Researcher: The target is a Psychroflexus sigma-70 factor, or a domain of it, from the family that directs bacterial RNA polymerase to promoters. The site is mostly helical, with hydrophobic side chains bordered by polar and charged ones.

Target sequence: MNKLNFEHIYQTYQDQIYRLCLGYFAGNSDLAKDTCQEVFIKVWQYLDRFKGDAKVSTWIYRIAVNTCINVLRKSKITHKTLSLKEDFLAEEETLNTEDQLQAMYNCIAQLRPKDRSVILLVLEQKPYEEISLIMGISENNLRVRIHRIKDKLSKCVTS

The starting design is an 89-residue minibinder: QKLYFLINYFLYQFLFNFLKFLAKEDSDDDDDDDDDDDKDEKFQEAMKKAKKKFEEIVEKASKSESEEEVMEKLRKFVNKAMKDLIKLL

Co-folded model of the target and the binder:
């Protein structure tokens, strides 16, 4: 679908992808903005390779999920641990002032990256068939993960 | 200005979806009409009331109140509503 306009795709999906990134990074808006930008740079770079054999939304969310996971892995490997530590301290102060939204993000951020992706897609109300295609797992595997995710998040929210 | 308001609106919708997800029963077979119906009804009714009041606050934002005052009212309302809904889980 080389006739798709990148500007149309960006306008259609930028808010959804930004929300996904916010959930990945525990409400860290600067990191979410940077990662969302990286997603759309990749969308722009690969748009002419998109064969149209999947929904545009599924394809974009695959890029977004993979990008968010890669950002998390890079931050754990880098020697910039001190700057991440400062960011975490700022997040603690935010928790004291915006209880419930940040509390949700903090609970989600305790999940492994794949499970974090799953719950964020569920909260965007994606059908399980599409989540299965985005994540590259069977629907049966997805349902098992959702059950475990629910148990973990329920304990986190009520503790 | 409008962008910040829309972002927070959708983030609070995301938070309502999160609580709804936690309240869902996993088992499809076990049914309906179990003894838990009373708890589900209280949670669903409280959720409907909270969403209705949330939208009323959003509609009043079109009046001459400052954007900062409206966002602070929304923040306080949402935090209280979520704490009350969590107690029904």

Modeller: Every structure and change in binding here is computed, not measured. Substitutions are always in the binder, which meets the target through its first and third helices and a loop.

Researcher: The first candidate has F14V, L15I, E25A and N79M. F14 lies against target M104, L120, L123 and E124, L15 against Q100, L101 and M104. E25 grazes target K150, and N79 hydrogen-bonds to Q100's backbone. Does this compromise binding?

Modeller: Yes, it is predicted to. V14 keeps only target L123, I15 loses Q100, and M79 gives up the hydrogen bond. Any of these losses could be responsible.

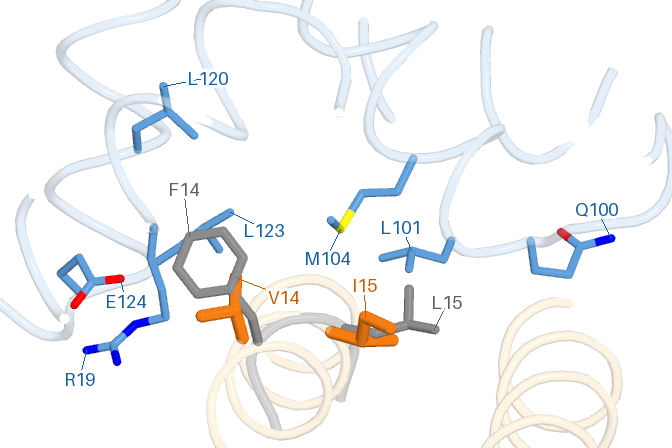
F14V and L15I near target L101, M104 and L123, with old side chains gray, new ones orange and target residues blue. Throughout, dashed lines are the polar contacts of just the one model drawn; the text follows the consensus of the predictions, so the two can differ.

Researcher: If F14A, L15N, F21P and K83E were made, would binding suffer? F21 sits among target I119, V122, I146 and K150, and K83 touches Q100.

Modeller: Yes, severely, in the prediction, and no reliable complex emerges. Proline probably disrupts the first helix, while asparagine suits hydrophobic surroundings poorly.

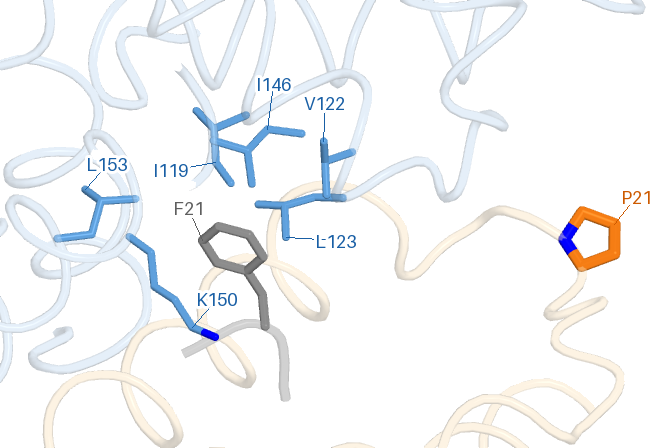
F21P laid onto the earlier pose, near target I119, V122 and I146.

Researcher: Say whether F10M, L22W and E25Q hurt or help. F10 rests on target R19, and binder L22 on target L153 and V157.

Modeller: They hurt predicted binding badly, leaving the binder's placement uncertain. Tryptophan may be too bulky for leucine's spot.

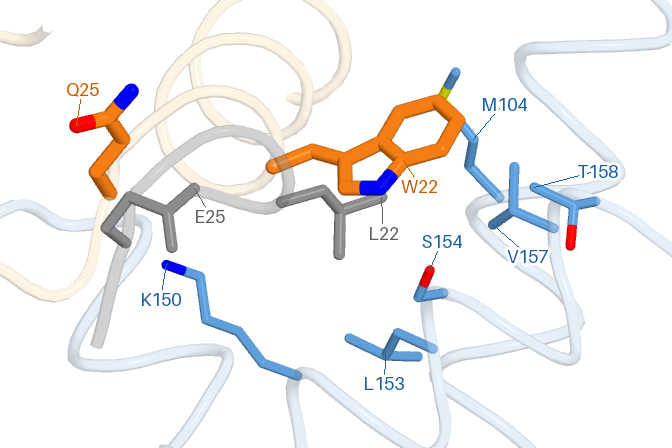
L22W and E25Q near target K150, L153 and V157.

Researcher: Do F10Y, F18W and N79K compromise binding relative to the running best? F18 nestles among target M104, I108, L123, L153 and V157.

Modeller: Yes, modelled binding weakens. W18 adds target C107 and K79 reaches L95, but binder L11, K83 and I86 lose contacts. The larger side chains may disturb the fit.

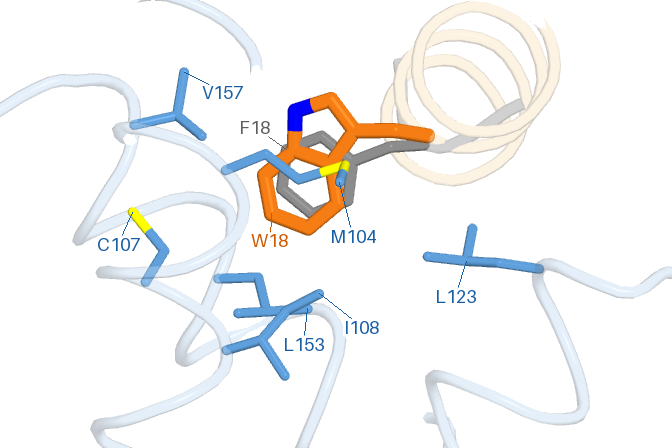
F18W among target M104, C107, I108 and L153.

Researcher: Would binding suffer with F21M, E25L, D26E and N79D? Loop residue D26 hydrogen-bonds to target H147 and forms a salt bridge with K150.

Modeller: Yes, a large loss is predicted, with no dependable arrangement. Losing F21's ring could matter, as could placing aspartate near target E98 and D99.

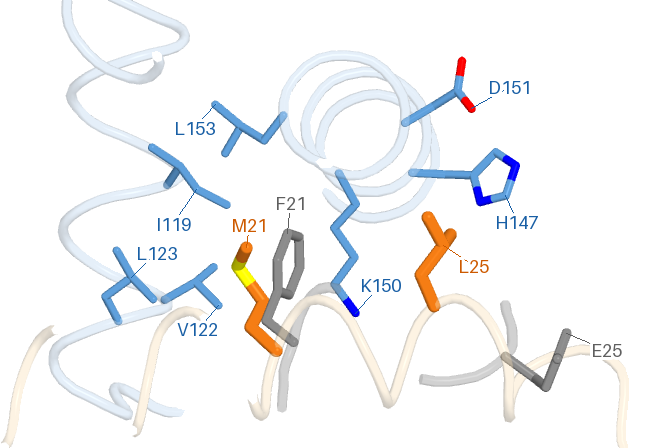
F21M and E25L near target I119, V122 and K150.

Researcher: Do Y12I, F21D, D26Q and R75H hurt or help? Y12 brushes target L101, and R75 has no consistent partner.

Modeller: They hurt greatly in the model, which cannot place the binder reliably. Burying aspartate in F21's hydrophobic niche is a likely cost.

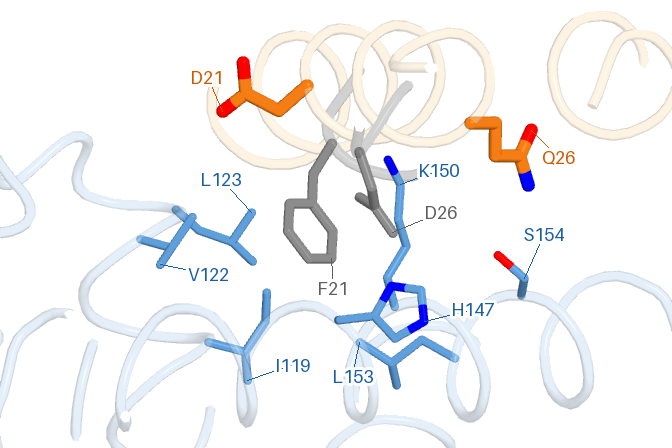
F21D and D26Q laid onto the earlier pose, near target V122, H147 and K150.

Researcher: Do L11E, S27E, I57M and S66D compromise binding? L11 touches target R19, L22 and L101; the others have no lasting target contact.

Modeller: No, predicted binding improves, and this becomes the running best. E11 hydrogen-bonds to target Y105 while staying against L22 and L101, Y12 settles onto L101, and E27 grazes R143. Glutamate plausibly supplies both a nonpolar stem and a polar tip, though its contribution isn't isolated.

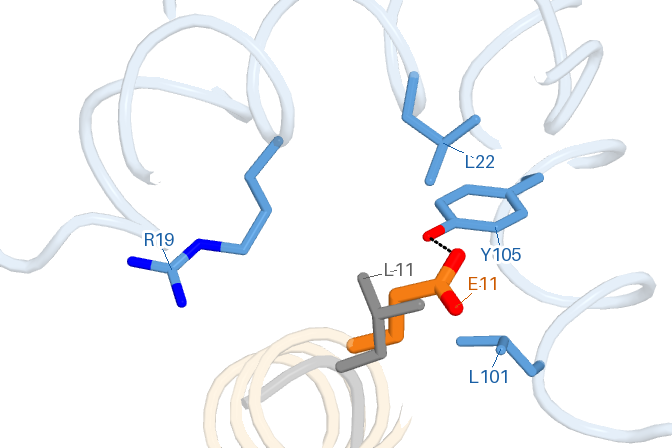
L11E near target R19, L22, L101 and Y105.

Researcher: If F10D, E11D and K24W were added, would binding suffer? F10 rests on target R19, E11 bonds to Y105, and K24's backbone to K150.

Modeller: Yes, it is expected to. Both aspartates form salt bridges with target R19 and W24 keeps the backbone bond, but the Y105 bond disappears. Aspartate may be too short to reach it.

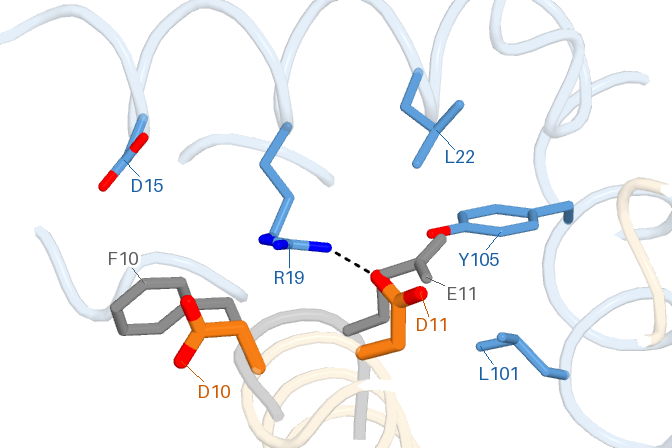
E11D and F10D near target R19, L101 and Y105.

Researcher: Say whether N17I, K24Y, R75N and N79T hurt or help. N17 hydrogen-bonds to target Q125 and L123's backbone, and R75 now pairs with D99.

Modeller: They hurt computed binding sharply, with no trustworthy complex. Isoleucine cannot make N17's side-chain hydrogen bonds, and N75 lacks the charge for a salt bridge; both may contribute.

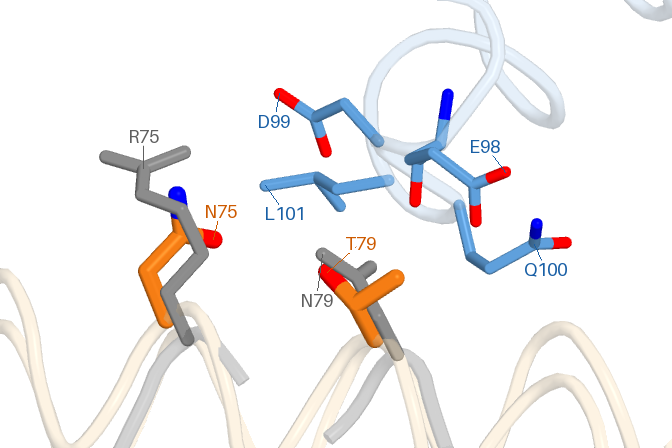
N79T and R75N laid onto the earlier pose, near target D99 and Q100.

Researcher: Do F10W, L22I, E27L and N79S compromise binding? The original residues touch target R19, L153 and V157, R143 lightly, and D99 and Q100, respectively.

Modeller: Yes, the prediction is weaker. I22 adds target S154, but the binder shifts and E11 loses Y105. That displacement may outweigh the added contact.

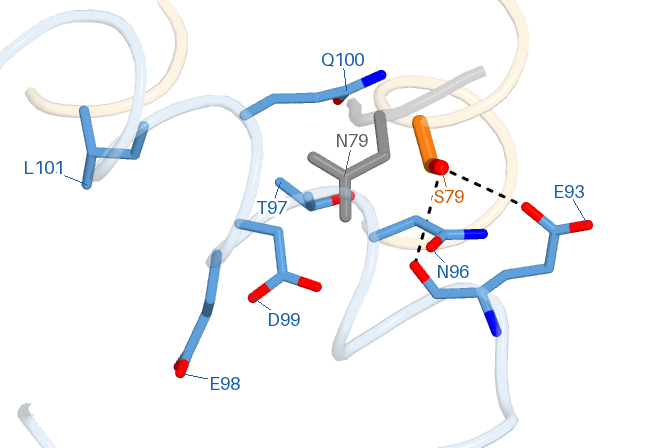
N79S near target D99 and Q100.

Researcher: Would binding suffer with E11N, N17I, M82S and K83Y? E11 and N17 make their hydrogen bonds, M82 and K83 touch target Q100, and K83 also pairs with E98.

Modeller: Yes, heavily, according to the model, and the binder finds no convincing position. Disturbing polar contacts on both helices together may explain it.

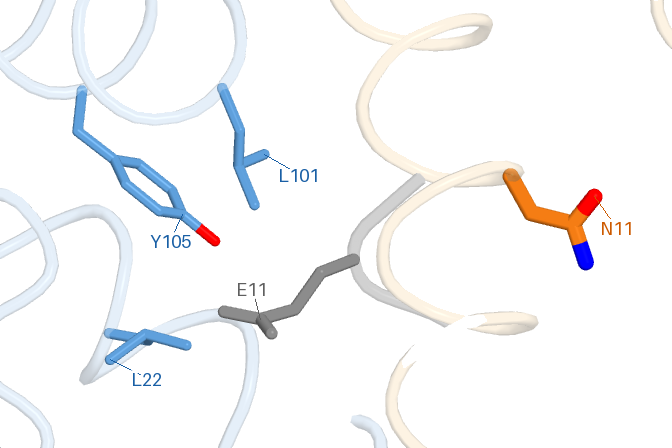
E11N laid onto the earlier pose, near target L22, L101 and Y105.

Researcher: Do F14N, F18Y and R75D hurt or help? Both phenylalanines touch target M104 and L123, and R75 pairs with D99.

Modeller: They hurt predicted binding. N14 only skims the target, Y18 loses I108 and L123, D75 moves to T97, and E11 loses Y105. Tyrosine's hydroxyl probably suits that hydrophobic pocket poorly.

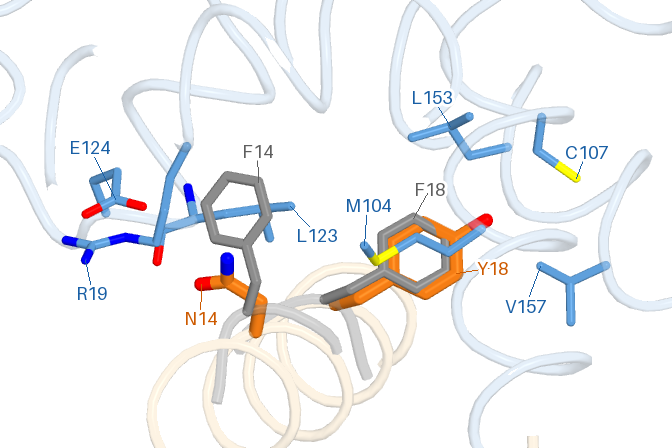
F18Y and F14N near target M104, L123 and L153.

Researcher: Do Y12F, K24L, D26P and N79P compromise binding? The current residues contact target L101, K150, H147 and Q100, respectively.

Modeller: Yes, the computed loss is large. The binder shifts, F12 leaves target L101, P79 moves to L95 and N96, and the H147 and Y105 hydrogen bonds vanish. Proline may distort the third helix.

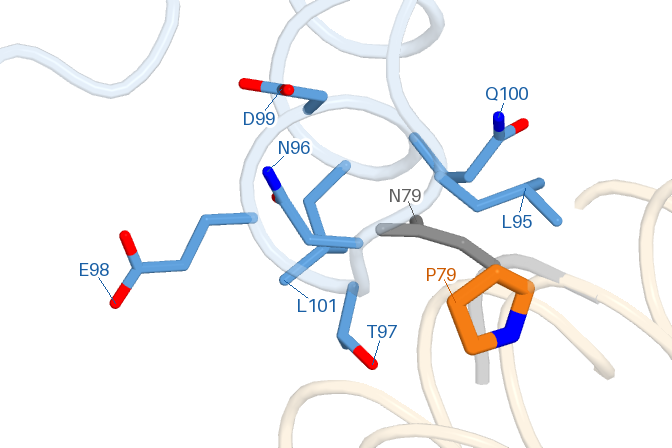
N79P near target L95, N96 and Q100.

Researcher: If F10K, Y12E, F14Y and F21L were made, would binding suffer? F10 touches target R19, Y12 L101, F14 the M104 patch, and F21 now reaches I149 too.

Modeller: Yes, modelled binding falls steeply. K10 puts positive charge beside target R19, E12 loses L101, and L21 loses I146 and I149. Y14 bonds to L120's backbone but leaves M104. Repulsion and a less filled niche are plausible causes.

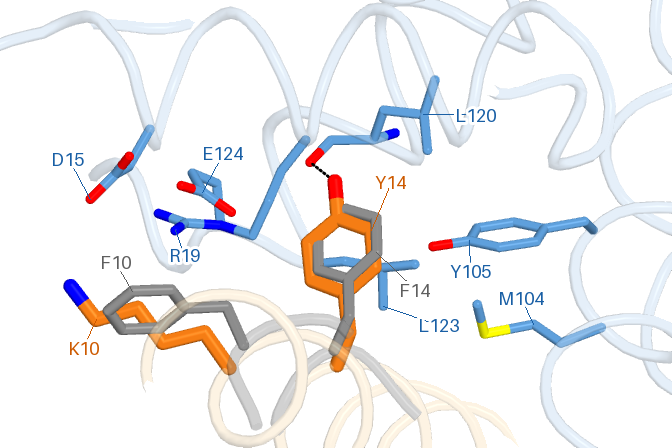
F14Y and F10K near target R19, L120 and L123.

Researcher: Say whether F18M, D26E and N79M hurt or help. F18 fills its pocket, while D26 and N79 bond to target H147 and Q100.

Modeller: They hurt the prediction greatly. M18 loses target V157, and the hydrogen bonds to H147, Q100 and Y105 go. Flexible methionine may fill the pocket less well than a ring.

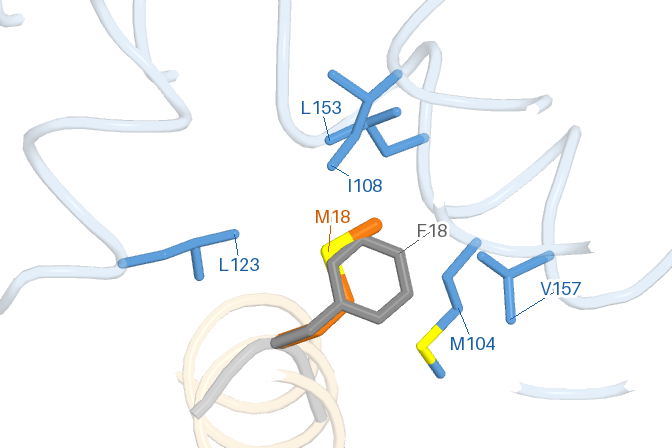
F18M among target M104, I108, L153 and V157.

Researcher: Do F14T, N17R and E67I compromise binding? F14 spans target R19, M104, L120, L123 and E124, N17 bonds to L123 and Q125, and E67 has no steady partner.

Modeller: No, binding is predicted to improve, making this the running best. T14 keeps just target M104 and L123. R17 retains the hydrogen bonds and also lies along L123, perhaps compensating for the lost ring. The contacts don't fully explain the gain.

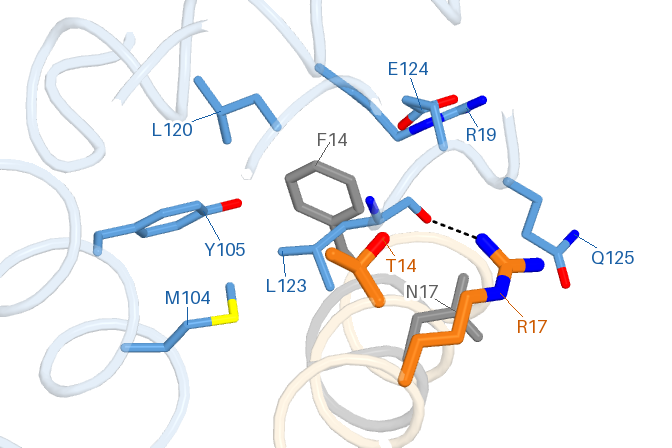
F14T and N17R near target M104, L123 and Q125.

Researcher: Would binding suffer with F10V, E27P, N79R and I86V? The current residues touch target R19, R143 faintly, Q100 and V157, respectively.

Modeller: Yes, a large drop is predicted, although P27 gains contacts around target H147 and both valines keep their partners. R79 abandons Q100 for D99, and binder R17 approaches target R19. The lost hydrogen bond and the repulsion may be responsible.

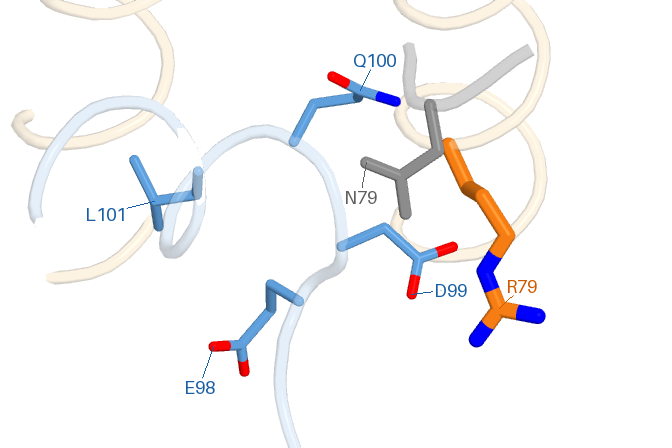
N79R near target D99 and Q100.

Researcher: Do F10Q, E41A and K48R hurt or help? F10 rests on target R19; the other two, on the second helix, have no regular target contact.

Modeller: Neither: predicted binding is about level, and the running best stays. Q10 still lies against target R19, suggesting that a ring is optional there.

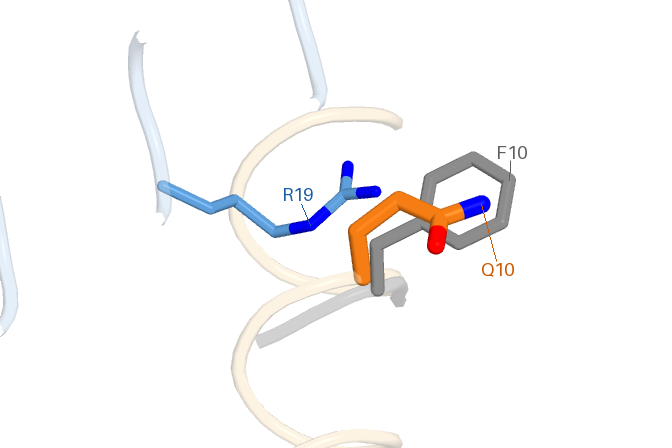
F10Q beside target R19.

Researcher: Which design is best overall?

Modeller: The one carrying L11E, F14T, N17R, S27E, I57M, S66D and E67I. It is predicted to bind better than the start, with a confidently modelled interface.

Its sequence is: QKLYFLINYFEYQTLFRFLKFLAKEDEDDDDDDDDDDDKDEKFQEAMKKAKKKFEEMVEKASKSEDIEEVMEKLRKFVNKAMKDLIKLL

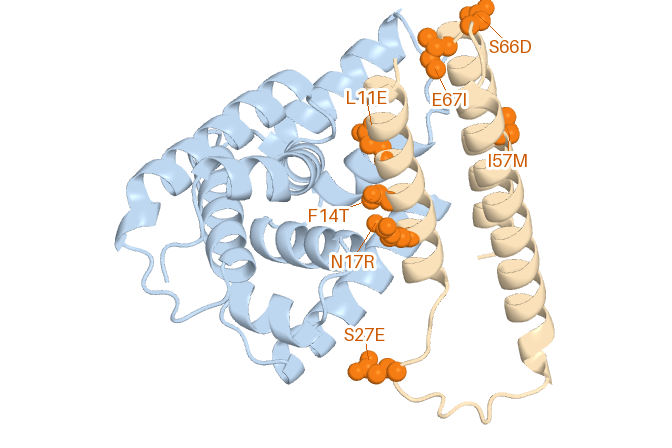
The whole final complex, with the target pale blue, the binder pale orange and side chains that differ from the start as orange spheres.

Researcher: What does this target want from a binder?

Modeller: Substitutions came in groups, so individual roles are inferred. The predictions favor a hydrophobic centre on the first helix: L15 against target L101 and M104, F18 in the pocket lined by I108, L123 and L153, F21 among I119, V122 and I146, and binder L22 against V157. Position 14 can be as small as threonine, at least alongside R17.

Around that centre, they favor long polar side chains, with E11 reaching target Y105 and R17 reaching L123 and Q125. On the third helix, N79 bonds to target Q100's backbone, M82 and K83 flank Q100, and I86 covers V157. They argue against replacing F18, F21 or N79, shortening E11, putting proline in the contacting helices, or bringing positive charge close to target R19.